The site on this ATP-dependent zinc protease from Alphaproteobacteria poses a mixed chemical problem. Its strands and loops place arginines and lysines among prolines and aromatic rings, so a binder has to cover nonpolar surface without stranding charged groups away from water.

Target sequence: MAHVKKNGVVGWREWAQLPDLGVGAIKVKVDTGARTSAIHAYDVHHFERDGTEWVRFKLHPEQKRRRPEVSCEAPLAGIKRVTSSNGQTQRRFFIKTRIKMGKKTFPIQLTLTNRDDMGFRMLLGRTALRRRFLVDCSKSFIQGKERPDTAGETS

Starting design, a 94-residue minibinder: QDLYERVYELLARFIDFDLDFLEEFTEEELRELLQFLEAALRALAEYERSGGGGQAARYYRIIIFYRFMEFVLWVEEERDEEEERREREEEERQ

Modelled complex:
């Protein structure tokens, strides 16, 4: 019989890791109302390195705390302009990066935002969830109850 | 050797993540990805042979890895767009 791929299950919030960014543990809110994933980033600066555009930024993975602070660099995947209801236009950078949730590691597009979303540093949108996870909105931390171990993540 | 297995073997040398999403690729997409990977490996080998080791070689590998991620996400986006088109066509028939 051909393998029937079964989606995993996530709760409305989960632990995740962002190995390319040096984030060993971060809580994500699952947000099926958002197409793409987003993370609150600080001190975001665009720069060029050897003909490639990059972005550097800082993350505060623990909710309601300014520490630890993680300094990150990634190739810039693009820029979106977002116009607020008051008419102001802001630039939002996005990157492509790996995320690990439970036993799955896969690429996502990740927008760098200037604020938390309802107290969460990071939200996980539909393009990270579709064809990989079903959502049980009554549960938390199905992919793992404890903070992920960050030992051995050095690449 | 099966095309899927060949692509899997090459990717596993670069990255450590779940590759099950490759099952969604068509044979043509897998051939394009294989061609990209073989070209990237040749370019990296030539770069290293010309004395480009150390930090510069690591930077070049990072760029290849990001280009691979871009390709994968582009394929998934095309799938999403095709699904959205099919859903609109079904709604219009009702």
């Amino acid at each position: 019989m051909a393998h029937v791929k079964k989606n995993g299950v996530v709760g409305w919030r989960e632990w995740a890791q962002l190995p390319d960014l040096g984030v060993g543990a971060i809580k994500v809110k699952v947000d099926t109302g958002a197409r793409t994933s987003a993370i609150h980033a600080y001190d975001v600066h665009h720069f060029e390195r050897d003909g490639t555009e990059w972005v550097r930024f800082k993350l505060h993975p623990e909710q309601k705390r300014r520490r630890p602070e993680v300094s990150c660099e990634a190739p810039l995947a693009g820029i979106k302009r977002v116009t607020s209801s008051n008419g102001q236009t802001q630039r939002r950078f996005f990157i492509k990066t790996r995320i690990k949730m439970g036993k799955k590691t896969f690429p996502i597009q990740l927008t760098l935002t200037n604020r938390d979303d309802m107290g969460f540093r990071m939200l996980l949108g539909r393009t990270a969830l579709r064809r990989r996870f079903l959502v049980d909105c009554s549960k938390s931390f199905i992919q793992g109850k404890e903070r992920p171990d960050t030992a051995g993540e050095t690449s | 050797q099966d095309l899927y297995e060949r692509v899997y073997e090459l990717l596993a040398r670069f990255i450590d993540f779940d590759l099950d999403f490759l099952e969604e690729f068509t044979e043509e997409e897998l051939r394009e990805l294989l061609q990209f990977l073989e070209a990237a490996l040749r370019a990296l080998a030539e770069y290293e042979r010309s004395g480009g080791g150390g930090q510069a070689a690591r930077y070049y590998r990072i760029i290849i890895f990001y280009r691979f991620m871009e390709f994968v996400l582009w394929v998934e986006e095309e799938r999403d767009e095709e699904e959205e088109r099919r859903e609109r066509e079904e709604e219009e028939r009702q």

All structures and binding outcomes here come from computation, not measurement. In the starting model, binder helix 4 makes most of the contacts, assisted by the loop before helix 2. Each variant is made from and compared with the template, the best design so far.

## Variant 1: F17A+E76L

Binder Phe17, in the loop, rests on target Arg98 and Thr105, while Glu76 in helix 4 forms salt bridges with target Arg130 and Arg132. If F17A+E76L goes ahead, the template is predicted to remain by far the better binder. The variant has no reliable modelled placement. Lost packing and lost charge pairing are both plausible causes.

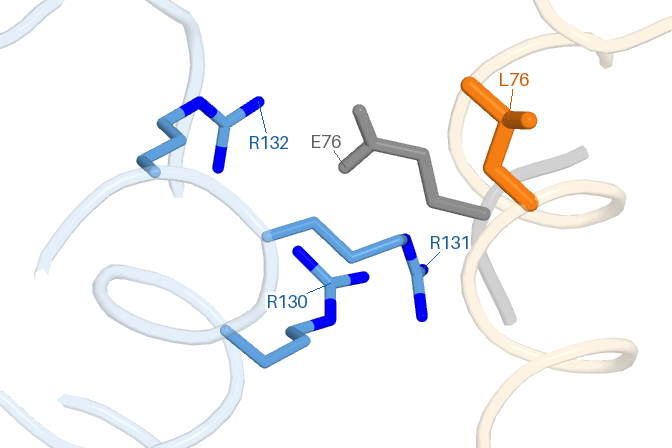
E76L overlaid on the template's pose, with the old side chain gray, the new one orange, and target Arg130, Arg131 and Arg132 blue. In every panel, a dashed line is a polar contact in that particular model; some don't hold up in repeat predictions, and the text doesn't count them.

## Variant 2: E24Y+Y59D

Binder Glu24 in helix 2 grazes target Lys5 and Arg131, and Tyr59 in helix 4 lies against target Arg49 and Trp54. As a result of E24Y+Y59D, predicted affinity increases, and the variant becomes the template. Tyr24 packs against target Arg131. Asp59 keeps the Trp54 contact and forms a salt bridge with Arg49, despite the like charge of target Asp50 nearby, while binder Ile62 gains contacts with target Trp54 and Pro75. Either mutation could account for the gain.

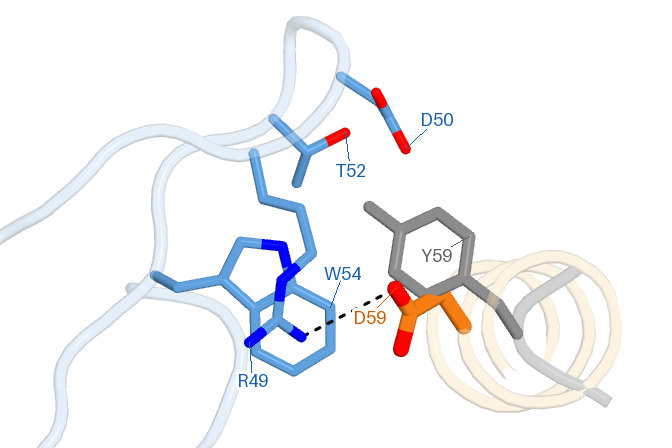
Y59D with target Arg49, Asp50, Thr52 and Trp54.

## Variant 3: F17L+Y66W

Binder Phe17 now touches target Arg98 and Pro107, and Tyr66 in helix 4 covers target Pro75, Ala77 and Lys96. With F17L+Y66W, computed affinity worsens sharply. No dependable complex emerges. The larger indole may not fit where the tyrosine sits, but its effect cannot be separated from that of the loop mutation.

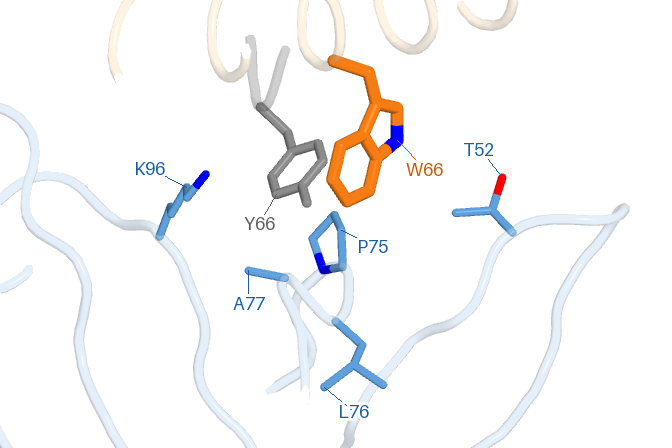
Y66W overlaid on the template's pose, with target Pro75, Ala77 and Lys96.

## Variant 4: Y4N+Y66I

Binder Tyr4 in helix 1 has no consistent target contact, whereas Tyr66 lies on the patch around target Pro75. In terms of predicted binding, Y4N+Y66I is a large step backward. The binder's position becomes uncertain. Isoleucine may be a poor substitute for the flat ring, although Asn4 could also disturb the binder's own fold.

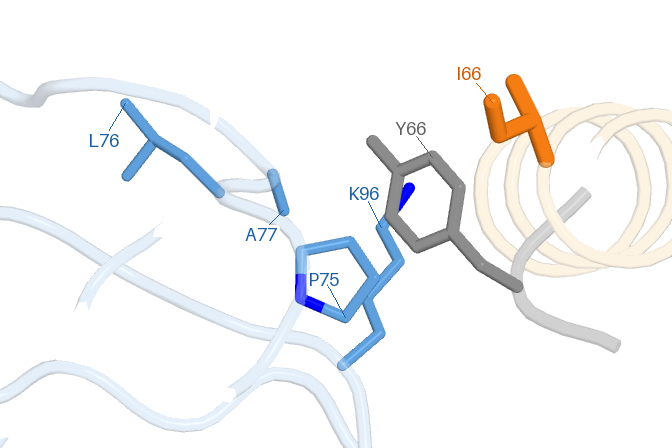
Y66I overlaid on the template's pose, with target Pro75, Leu76, Ala77 and Lys96.

## Variant 5: F65H+R79A

In binder helix 4, Phe65 leans on target Arg98 and Arg79 only brushes target Arg131. If F65H+R79A is adopted, the template is expected to stay the better binder. His65 retains the Arg98 contact and hydrogen-bonds to target Asp20. Among other shifts, binder Asp16 gains a salt bridge to Arg98, but binder Asp18 and Asp59 lose theirs to target Lys104 and Arg49. The losses may outweigh the new bonds.

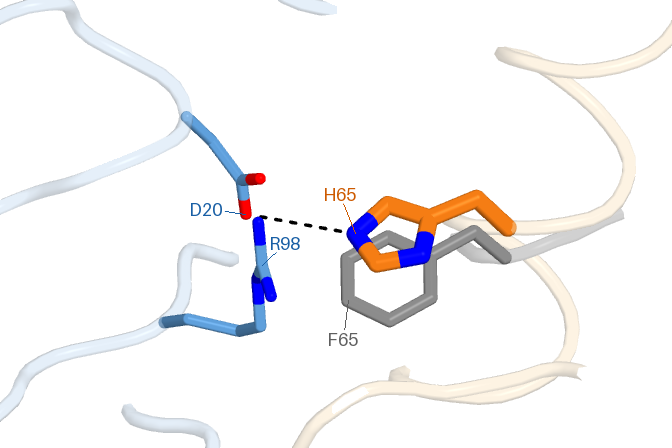
F65H with target Asp20 and Arg98.

## Variant 6: F21N+R79N

Binder Phe21 in helix 2 makes no lasting target contact, and Arg79 is at the margin of target Arg131. As a result of F21N+R79N, modelled affinity decreases. Asn21 touches target Phe106 and hydrogen-bonds to target Arg132 and the Thr105 backbone, while Asn79 stays peripheral. However, binder Glu76 loses its salt bridge to target Arg130, and binder Phe17 leaves target Arg98. The added bonds seem to come at the expense of more useful contacts.

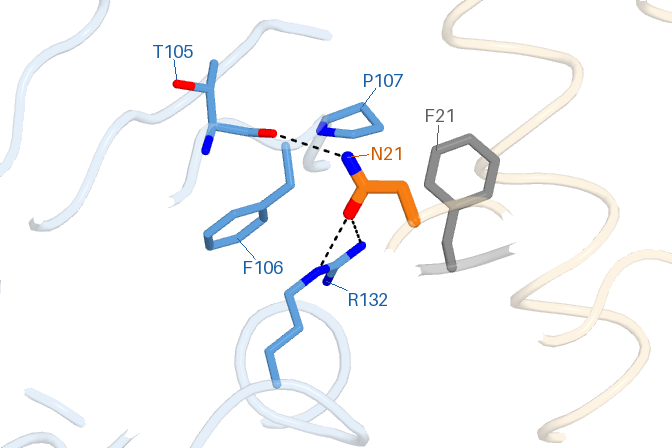
F21N with target Thr105, Phe106, Pro107 and Arg132.

## Variant 7: D59E+I63L

Binder Asp59 pairs with target Arg49, and Ile63, one turn along helix 4, meets target Thr52, Trp54 and Pro75. With D59E+I63L, predicted affinity worsens greatly. No bound arrangement can be assigned with confidence. Both mutations preserve chemical character, which suggests that side-chain length or branching matters at one or both positions.

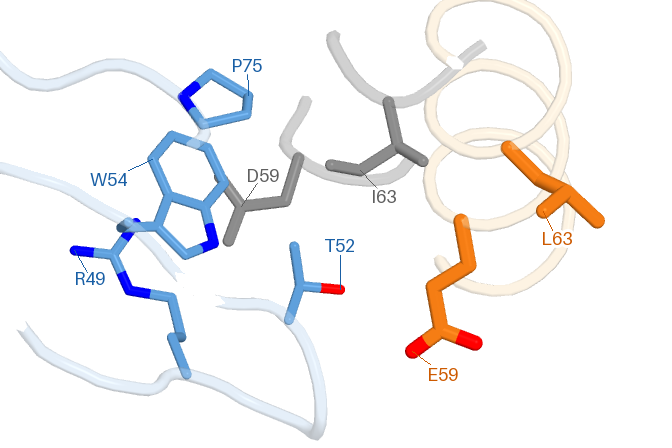
D59E+I63L overlaid on the template's pose, with target Arg49, Thr52, Trp54 and Pro75.

## Variant 8: F17Y+E84R

Binder Phe17 sits against target Arg98 and Pro107, while Glu84 in helix 4 has no steady partner in this template. For computed binding, F17Y+E84R is a major setback. The model yields no trustworthy pose. The added hydroxyl may be hard to accommodate, or Arg84 may be repelled by target Arg35, which pairs with Glu84 in the starting design.

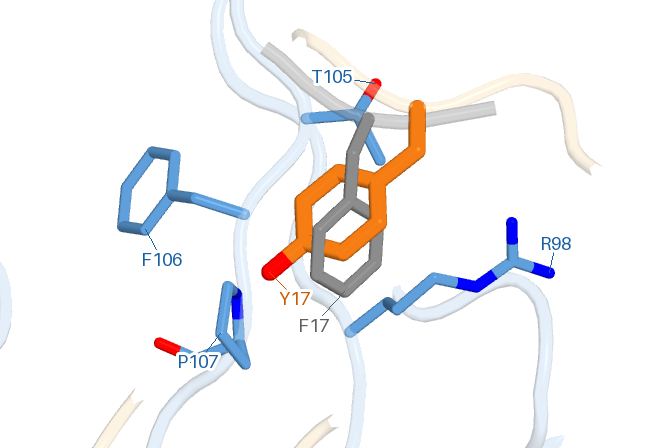
F17Y with target Arg98, Thr105, Phe106 and Pro107.

## Variant 9: F17L+V72I

Binder Phe17 contacts target Arg98 and Pro107, and Val72 in helix 4 scarcely reaches the same proline. If F17L+V72I goes ahead, the template is predicted to be outperformed by a wide margin, so both mutations are carried forward. Leu17 meets target Arg98, Thr105, Phe106 and Pro107, and Ile72 settles against Pro107. Closer nonpolar packing probably explains the gain, though neither mutation is isolated. Leucine's acceptance here points to Y66W as the likelier problem in variant 3.

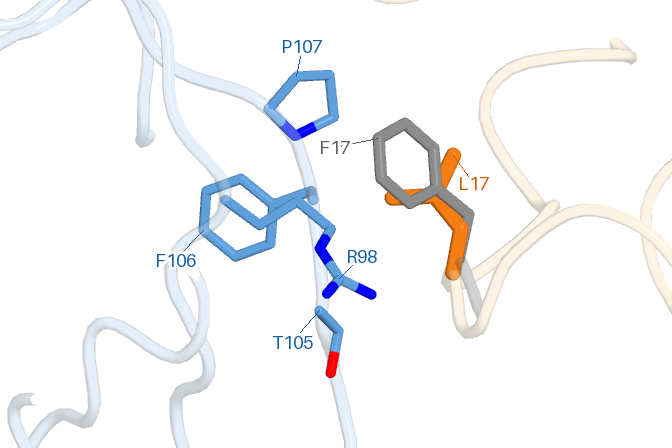
F17L with target Arg98, Thr105, Phe106 and Pro107.

## Variant 10: I15K+F65W

Binder Ile15, in the loop, and Phe65 both touch target Arg98, and Phe65 also meets target Asp20. As a result of I15K+F65W, expected affinity decreases. Trp65 keeps the Arg98 contact and hydrogen-bonds to target Asp20, but Lys15 hardly reaches Arg98, and binder Leu17 loses its hold on target Arg98 and Thr105. A positive charge beside the arginine may unsettle the loop, as may the bulkier ring.

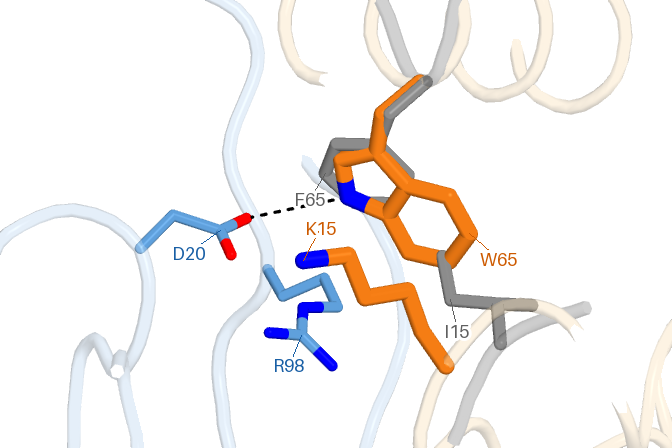
I15K+F65W with target Asp20 and Arg98.

## Variant 11: E76L

Binder Glu76 bridges target Arg130 and Arg132 and has a backbone hydrogen bond with target Arg131. With E76L alone, predicted affinity worsens severely. The complex is no longer well defined. Leucine cannot pair with the arginines, so the carboxylate appears to be an anchor, and its removal could be enough to explain variant 1.

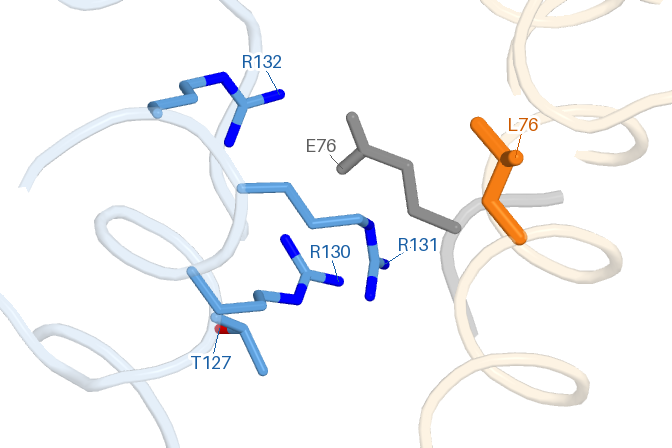
E76L overlaid on the template's pose, with target Thr127, Arg130, Arg131 and Arg132.

## Variant 12: Q55F+R79K

In binder helix 4, Gln55 lies against target Arg49 and Arg79 skims target Arg131. In terms of modelled binding, Q55F+R79K is a step backward from the template. Phe55 finds no stable partner, and Lys79 remains marginal. Binder Leu17 and Ile72 also lose contact with target Thr105 and Pro107, respectively, which may reflect a shift across the interface.

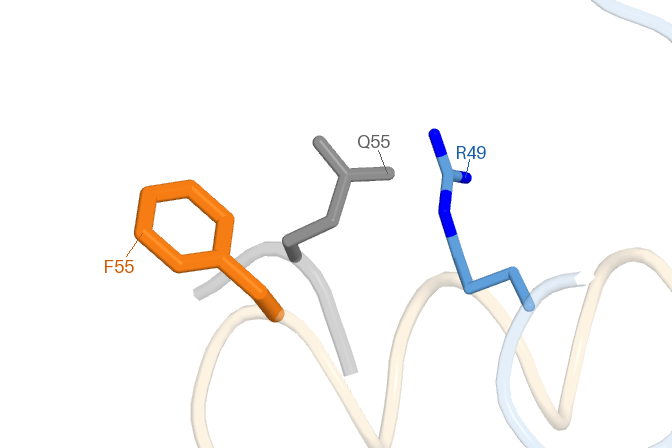
Q55F with target Arg49.

## Variant 13: L73A+R79Y

Binder Leu73 in helix 4 nestles against target Lys96, Pro107 and Ile108, while Arg79 has only glancing contact with target Arg131. If L73A+R79Y is made, the template is expected to remain much the stronger binder. The variant cannot be placed reliably. Alanine probably leaves a gap in the central packing, though Tyr79 may contribute to the loss.

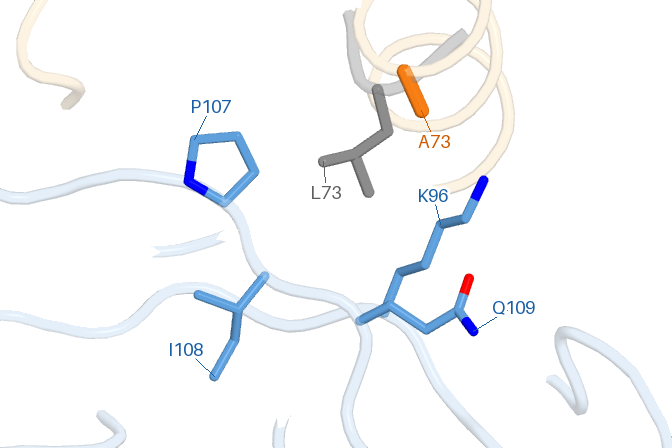
L73A with target Lys96, Pro107, Ile108 and Gln109.

## Variant 14: L17D

Binder Leu17 covers target Arg98, Thr105, Phe106 and Pro107. As a result of L17D, computed affinity decreases steeply. Asp17 touches only target Lys104 and Thr105, and binder Asp16 and Asp18 lose their backbone hydrogen bonds with target Arg98 and Thr105. New salt bridges from binder Glu77 and Glu83 to target Arg35 and Arg131 do not compensate. Nonpolar packing at position 17 likely holds the loop against the target strands.

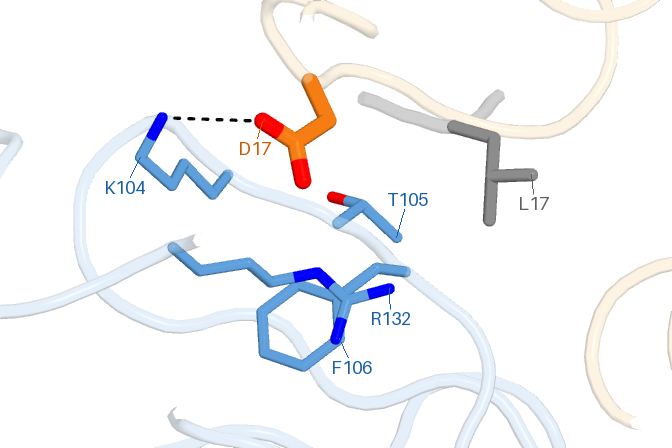
L17D with the template overlaid on the new pose, showing target Lys104, Thr105, Phe106 and Arg132.

## Variant 15: D59V

Binder Asp59 pairs with target Arg49 and touches target Trp54, close to target Asp50. With D59V, predicted affinity becomes far worse. Val59 makes no persistent contact, binder Ile62 loses target Pro75, and binder Ile63 loses target Thr52 and Trp54. Aspartate and the original tyrosine both engage Arg49 and Trp54, so valine's failure to do so probably loosens this end of the helix.

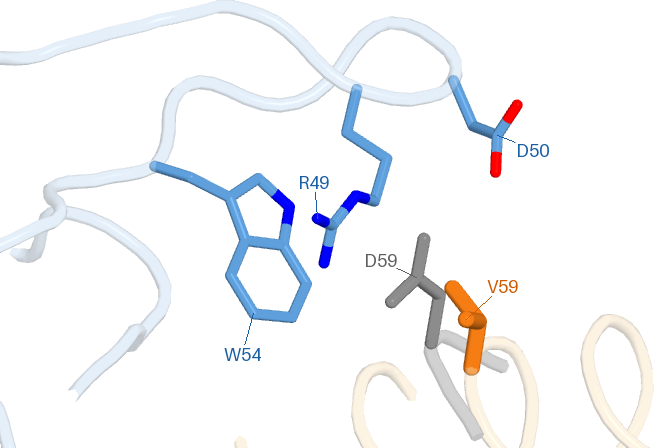
D59V with target Arg49, Asp50 and Trp54.

## Variant 16: M69Y

Binder Met69, in the middle of the helix 4 interface, rests on target Lys96, Thr97 and Pro107. In terms of predicted binding, M69Y is an improvement over the template and is kept. Tyr69 preserves those contacts and adds packing and hydrogen bonds with target Asp20 and Arg98. Its ring appears to take over methionine's nonpolar role while its hydroxyl reaches polar partners.

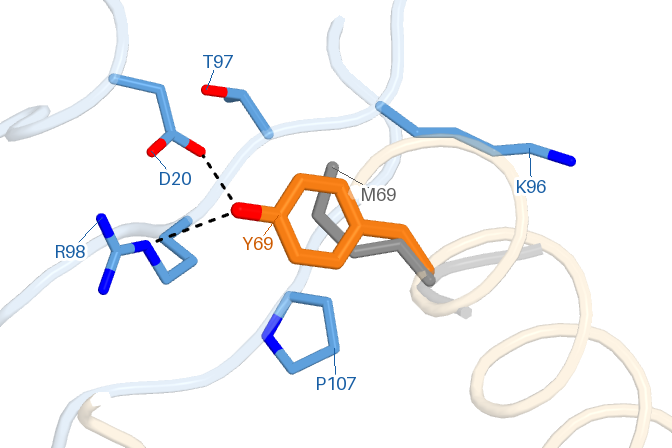
M69Y with target Asp20, Lys96, Thr97, Arg98 and Pro107.

## What the predictions favor

The best design carries F17L+E24Y+Y59D+M69Y+V72I. It has a confidently modelled interface and is predicted to bind far better than the starting design.

Final sequence: QDLYERVYELLARFIDLDLDFLEYFTEEELRELLQFLEAALRALAEYERSGGGGQAARDYRIIIFYRFYEFILWVEEERDEEEERREREEEERQ

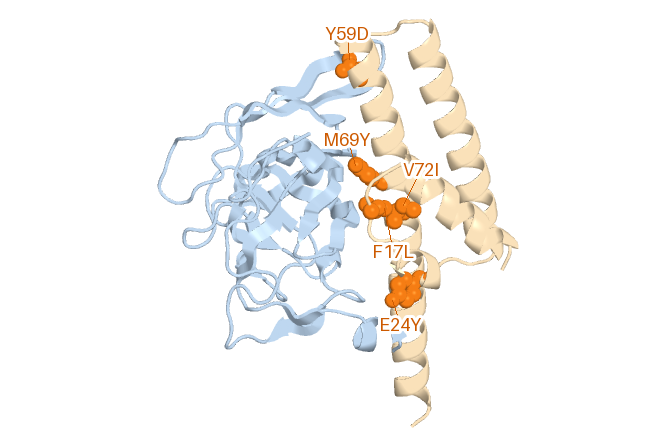
The final complex, with the target pale blue, the binder pale orange and side chains that differ from the start as orange spheres.

The predictions favor a nonpolar center around target Pro107, built from binder Leu17, Ile72, Leu73 and the ring of Tyr69, which also hydrogen-bonds to target Asp20 and Arg98. Acidic side chains flank this center. On one side, binder Glu76 pairs with target Arg130 and Arg132, with further salt bridges from binder Asp80, Glu83 and Glu84. On the other, binder Asp59 pairs with target Arg49, while binder Ile62, Ile63 and Tyr66 cover the patch around target Trp54 and Pro75. Single mutations support the preferences at binder positions 17, 59, 69 and 76; the others rest on paired mutations or modelled contacts.

The predictions argue against aliphatic replacements for the acids at 59 and 76, and against an acid at 17, however basic the surrounding surface. More tentatively, they discourage shrinking Leu73, reshaping Ile63 or Tyr66, and adding hydrogen bonds at the cost of existing packing and salt bridges.